# Designing a minibinder against an antibiotic biosynthesis monooxygenase

The target was an antibiotic biosynthesis monooxygenase from Solirubrobacterales.

Target sequence: MPVGVFATWFPLPGREAEVEALLRTMRTYTMTEPGCVAYELHRLPTGFLLYEQYVDLAAIEAHHATSYYRELVAGRGPALVERREVVRAETI

Starting binder sequence: HRHRSLEQVLEFLEELRRILARAPESDPERTAAELRRRVDRYRRRVDDPRLREFLRVLENEFSFGASLDDSRRIVRRARRRARRQ

The two are predicted to dock like this:
Amino acid sequence: MPVGVFATWFPLPGREAEVEALLRTMRTYTMTEPGCVAYELHRLPTGFLLYEQYVDLAAIEAHHATSYYRELVAGRGPALVERREVVRAETI
Amino acid sequence: HRHRSLEQVLEFLEELRRILARAPESDPERTAAELRRRVDRYRRRVDDPRLREFLRVLENEFSFGASLDDSRRIVRRARRRARRQ
Repeated sequence: MPVGVFATWFPLPGREAEVEALLRTMRTYTMTEPGCVAYELHRLPTGFLLYEQYVDLAAIEAHHATSYYRELVAGRGPALVERREVVRAETI
Repeated sequence: HRHRSLEQVLEFLEELRRILARAPESDPERTAAELRRRVDRYRRRVDDPRLREFLRVLENEFSFGASLDDSRRIVRRARRRARRQ
């Protein structure tokens, strides 16, 4: 069952370009994953909205296990943002 | 003052570890949300700016984790980093 992920990143003031670069890099890597259906990045007045879609939950787990997810998202992300909000949804 | 504040942060981090030791495997997202709420409440009571920043980053780390194991790793890392203060 396809799974959607809606993630909103709210950068700290002055860190917007770093967050954008991180997310663009993540898009490049993530689009090579066989389980990734979509990876769409959008600019908001207050940050960035990311939509991702995966073929199933195992594909999301594989995505989270990658070295680039752990280094960039989990490793660098927390210090760059005021907060990050994530909603996971079954794609219907 | 810093010595006392650091001891309190280490005690708080131990509380998080104990929560994770009893957390159900079935709902890692709910567990992470509970940890974030506890960090947020505690951080509001901390005056030291460096410890507040440490806690702010810690709170965010739980929103980036995908599993209960990720939350466990986050707390272990936080305890190591706090001891180096």

All structures and binding outcomes here are model predictions, so experiments might show something different.

The first variant combined R56Y, N60H and F64W in the binder's third helix. Arg56 had touched target Leu12, both Arg56 and Asn60 had hydrogen-bonded to the target backbone, and Phe64 had nestled among target Trp9, Val73, Ala74, Gly77, Pro78, Val81 and Arg84. The predicted call on this trio: far worse than the start. The binder could not be placed reliably, and the loss could not be pinned on any one replacement.

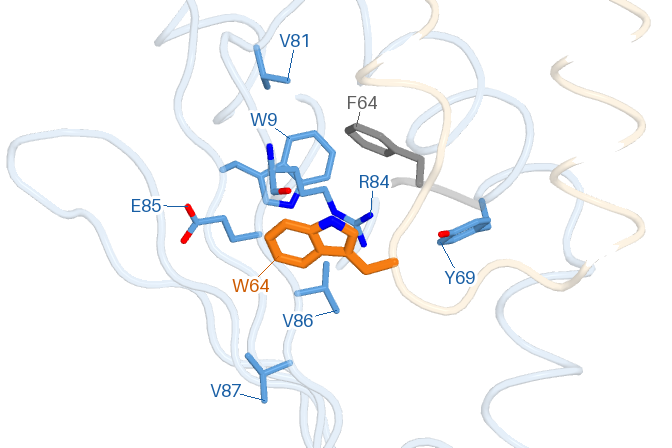
F64W laid onto the earlier design's pose, with the old side chain gray, the new one orange, and target residues including Trp9, Tyr69 and Arg84 blue. Dashes in these pictures mark polar contacts in a single prediction; the discussion ignores those that don't recur across predictions.

Next, F64Y added a hydroxyl to the binder ring in that largely hydrophobic pocket. If I had to sum up the prediction, it would be "far worse". Tyr64 kept most of the contacts but lost target Gly77 and Val81. The pocket may have had little room for a longer, more polar ring.

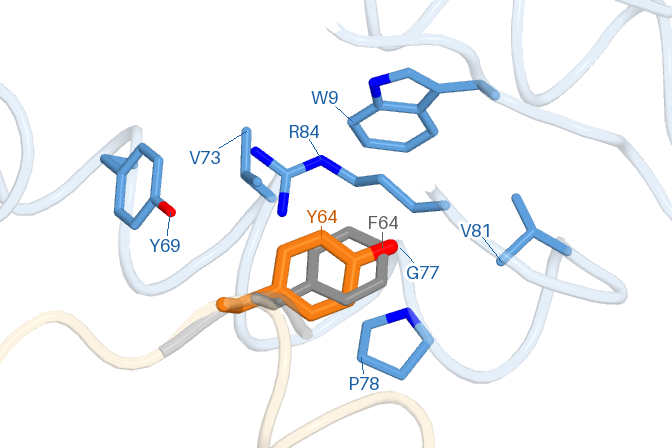
F64Y among target Trp9, Val73, Gly77, Pro78 and Val81.

F64W alone put a double ring where binder Phe64 had met target Trp9 and its neighbors. With it included, the binder was expected to fall far short of the starting design. No dependable binding arrangement emerged, suggesting that tryptophan was too bulky here.

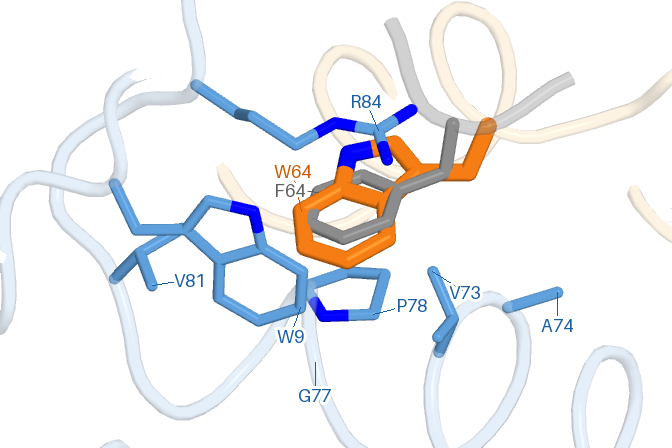
F64W beside target Trp9, Val73, Pro78 and Arg84.

F64M exchanged the same pocket-filling ring for a flexible, unbranched side chain. The computed call: better, making this the best design so far. Met64 gave up target Ala74 and Val81 but kept the other pocket contacts and its backbone hydrogen bond to target Tyr69. Nearby, binder Arg56 reached target Glu82 and moved a hydrogen bond from the backbone of Ala79 to that of Pro78. Binder Asn60 settled against target Val81, while binder Val57 lost touch with target Ala79. A slimmer hydrophobic residue probably let the helix seat more comfortably.

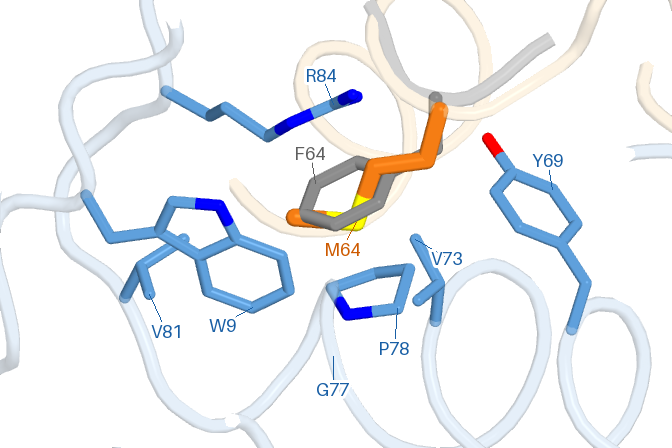
F64M with target Trp9, Tyr69, Val73, Pro78 and Arg84.

With Met64 carried forward, S63Y replaced the adjacent binder serine, which had hydrogen-bonded with target Arg84. In brief, the prediction was much worse. The binding position became uncertain, perhaps because a large ring could not fit so close to the target's strand.

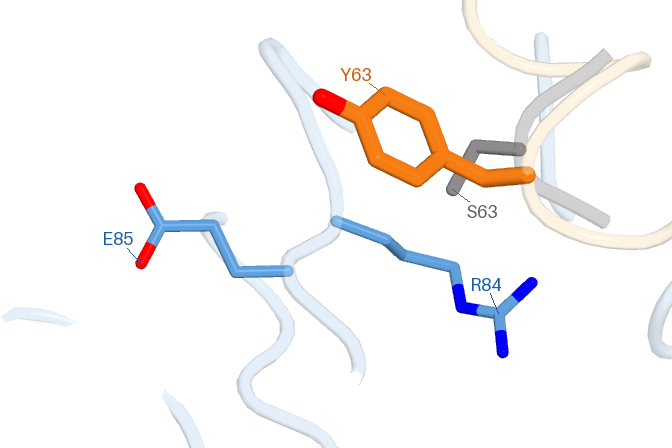
S63Y near target Arg84 and Glu85.

S63N put a small amide in place of that serine beside target Arg84. As long as it was included, the binder was predicted to outbind the best design so far, and it was kept. Asn63 preserved the backbone-mediated bonds and added a side-chain hydrogen bond and close packing with Arg84, although binder Asn60 no longer leaned on target Val81. Asparagine seemed to offer extra polar reach without much bulk.

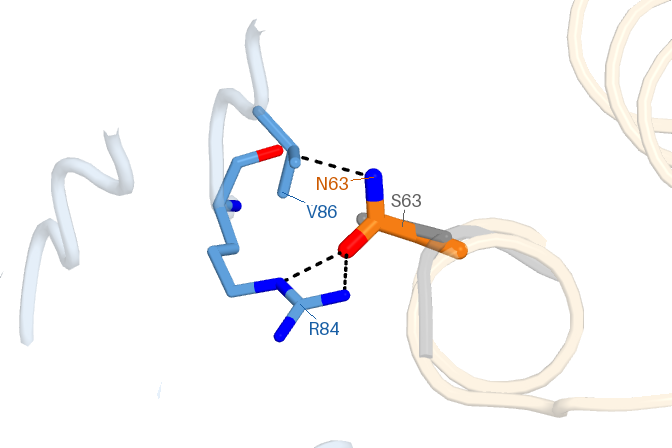
S63N alongside target Arg84 and Val86.

E61A shortened a glutamate in the binder's third helix that had rested against target Pro78. The modelled verdict: far worse. No convincing complex formed, possibly because alanine was too short to maintain that contact.

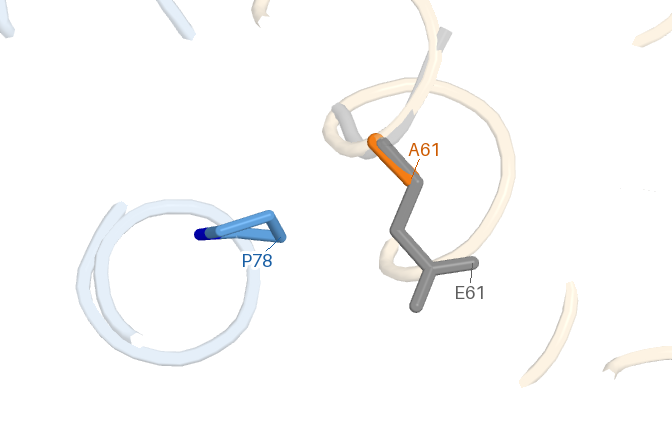
E61A overlaid on the earlier design's pose, next to target Pro78.

R56S replaced the binder arginine that touched target Leu12 and Glu82 and hydrogen-bonded to the backbone of Pro78 and Val81. I would sum up this prediction as a large step down. The binder found no clear placement, and serine likely could not span the distance to those partners.

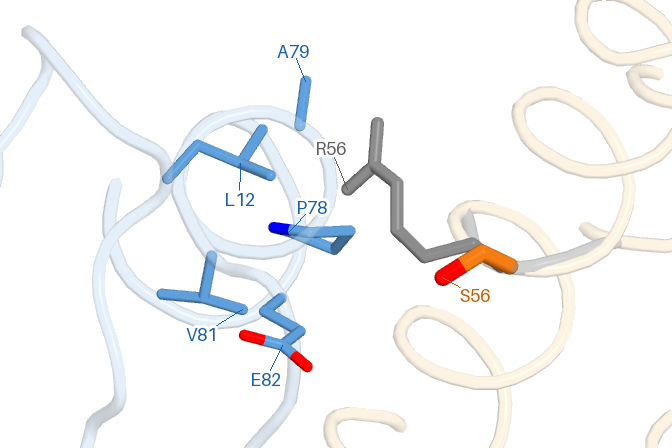
R56S with target Leu12, Pro78, Val81 and Glu82.

R73P, in the binder's fourth helix, removed a positive charge lying close to another, target Arg70. With this replacement, the binder was expected to trail the best design so far by a wide margin. Its position on the target was unresolved. Proline tends to disrupt helices, though losing the arginine may itself have mattered.

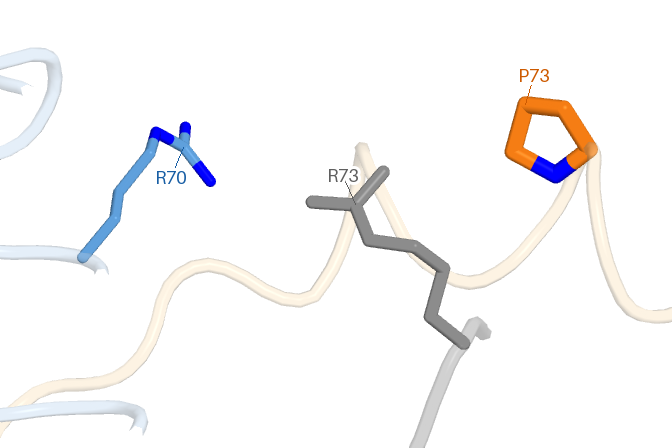
R73P laid onto the earlier design's pose, near target Arg70.

E11A changed a glutamate in the binder's first helix that had no consistent contact with the target. The predicted call: about the same, so it was not kept. Alanine made no lasting contact either, as might be expected away from the interface.

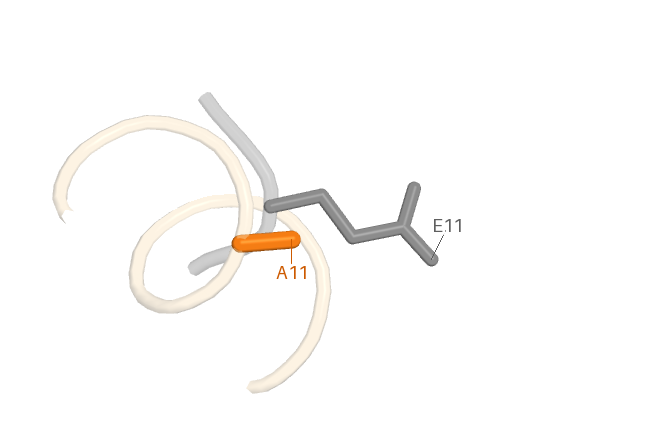
E11A, with no target residue close enough to draw.

E61M returned to the binder glutamate against target Pro78, substituting an uncharged chain of similar length. In a word, the prediction was "worse". Met61 still touched Pro78, and the setback was smaller than with alanine. Length probably helped, with glutamate's charge or polarity adding something the contacts did not reveal.

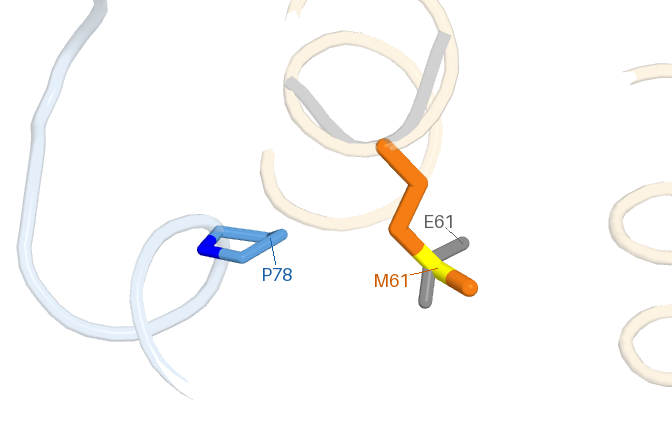
E61M beside target Pro78.

R73F placed a neutral aromatic ring where binder Arg73 had approached target Arg70. With it present, the binder was predicted to greatly underperform the best design so far. No trustworthy docking arrangement appeared. Both ways of removing the apparent charge repulsion had now fared badly, which the contacts did not explain.

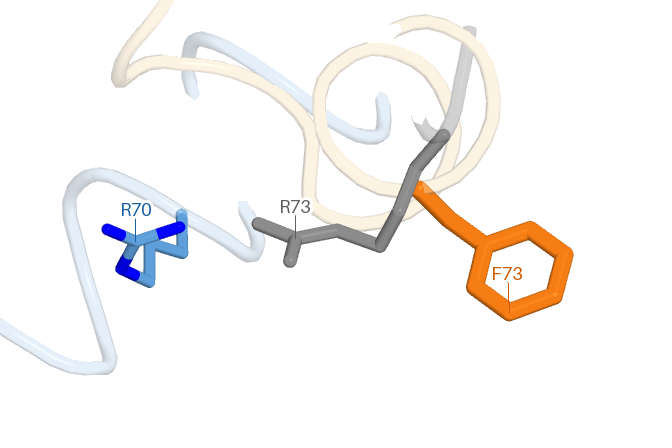
R73F superimposed on the earlier design's pose, near target Arg70.

A66S added a hydroxyl to a binder loop alanine that touched target His64. The computed call: little difference, and alanine stayed. Ser66 kept that contact, while a salt bridge between binder Asp70 and target Arg70 disappeared. Serine may have been too short to reach a new partner.

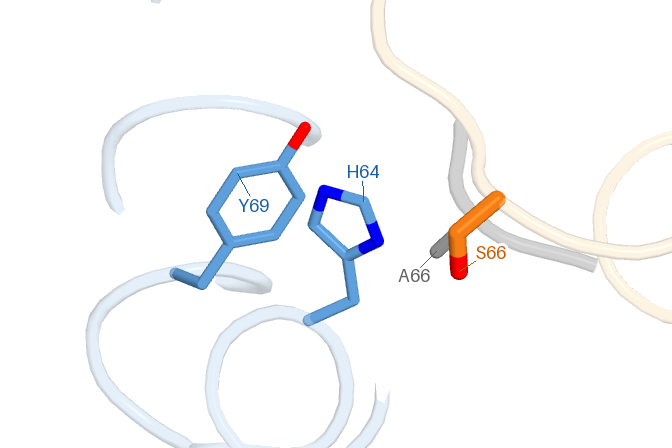
A66S next to target His64 and Tyr69.

Another variant combined E29Q, N63I and M64A. Glu29, in the binder's second helix, had formed a salt bridge with target Arg88, Asn63 had bonded to target Arg84, and Met64 had occupied the pocket. My short summary of the prediction would be "much worse". The complex was too uncertain to read. Losing a charge, a polar amide and hydrophobic bulk could each have hurt, but their effects were not separated.

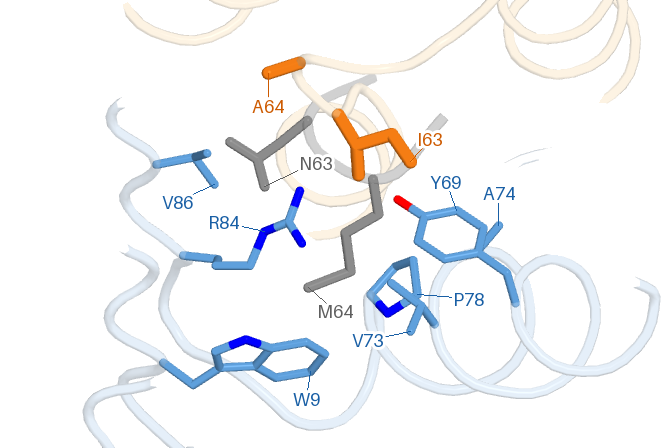
M64A and N63I laid onto the earlier design's pose, with target Trp9, Val73, Pro78 and Arg84.

L20V, A66H and Q85M came together next. Binder Ala66 had touched target His64, whereas Leu20 in the binder's first helix and Gln85 at its tail had no regular target partners. With all three included, the binder was expected to outbind the best design so far, and all were carried forward. His66 lay against target His64 and Tyr69 and hydrogen-bonded to both, while Val20 and Met85 made no persistent contact. The histidine was a plausible source of the gain, but no variant isolated it.

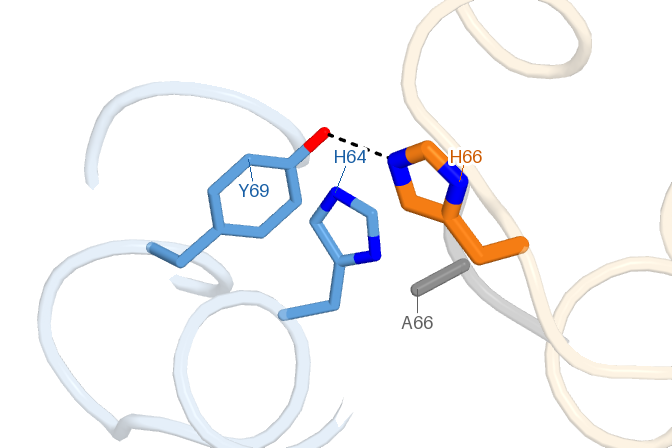
A66H with target His64 and Tyr69.

N60G, N63S and H66F changed three hydrogen-bonding binder residues. Asn60 had engaged the backbone of target Pro78 and Val81, Asn63 had held target Arg84, and His66 had met target His64 and Tyr69. The predicted call: far worse. The binder had no well-defined position. Lost hydrogen bonds or a helix loosened by glycine might have been responsible, though no single replacement could be blamed.

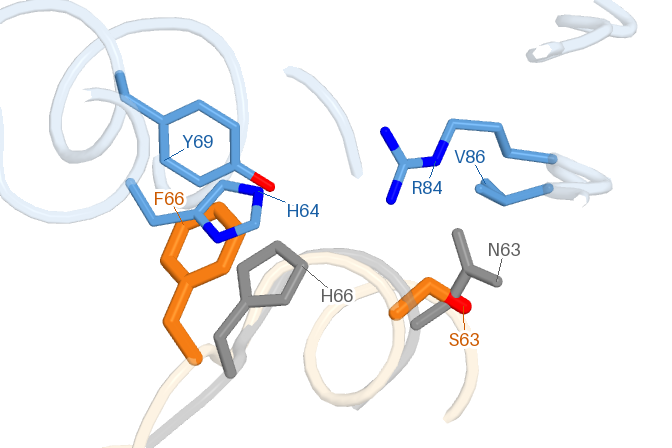
H66F and N63S overlaid on the earlier design's pose, with target His64, Tyr69, Arg84 and Val86.

The best design overall carried L20V, S63N, F64M, A66H and Q85M. It was predicted to bind far better than the start, with a confidently modelled interface.

Final binder sequence: HRHRSLEQVLEFLEELRRIVARAPESDPERTAAELRRRVDRYRRRVDDPRLREFLRVLENEFNMGHSLDDSRRIVRRARRRARRM

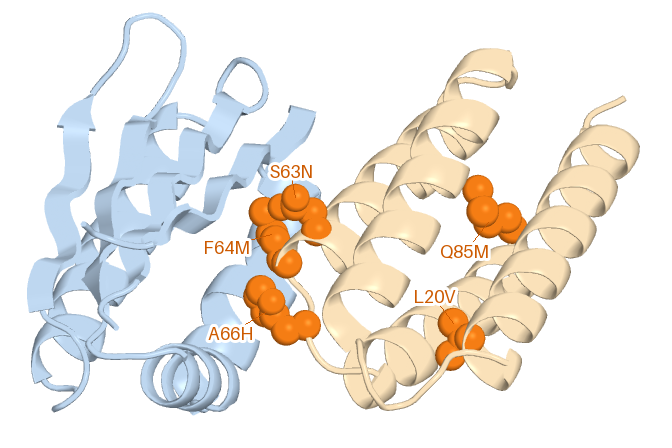
The whole final complex, with the target pale blue, the binder pale orange and side chains that differ from the start as orange spheres.

Against this target, the predictions favored an interface carried mainly by the binder's third helix. Position 64 did best with flexible, hydrophobic methionine against target Trp9, Val73 and Pro78, and position 63 with a compact amide bonding to target Arg84. Around target Pro78, the favored binder kept long Arg56 and polar Asn60 for hydrogen bonds to the backbone, with Val57 and Glu61 for packing. Beyond that helix, it paired acidic Glu29 with target Arg88 and a hydrogen-bonding ring, His66, with target His64 and Tyr69, though neither contribution was tested alone. The predictions argued against larger aromatics at binder positions 63 and 64, short side chains at 56 and 61, methionine at 61, and trading Arg73 for proline or phenylalanine.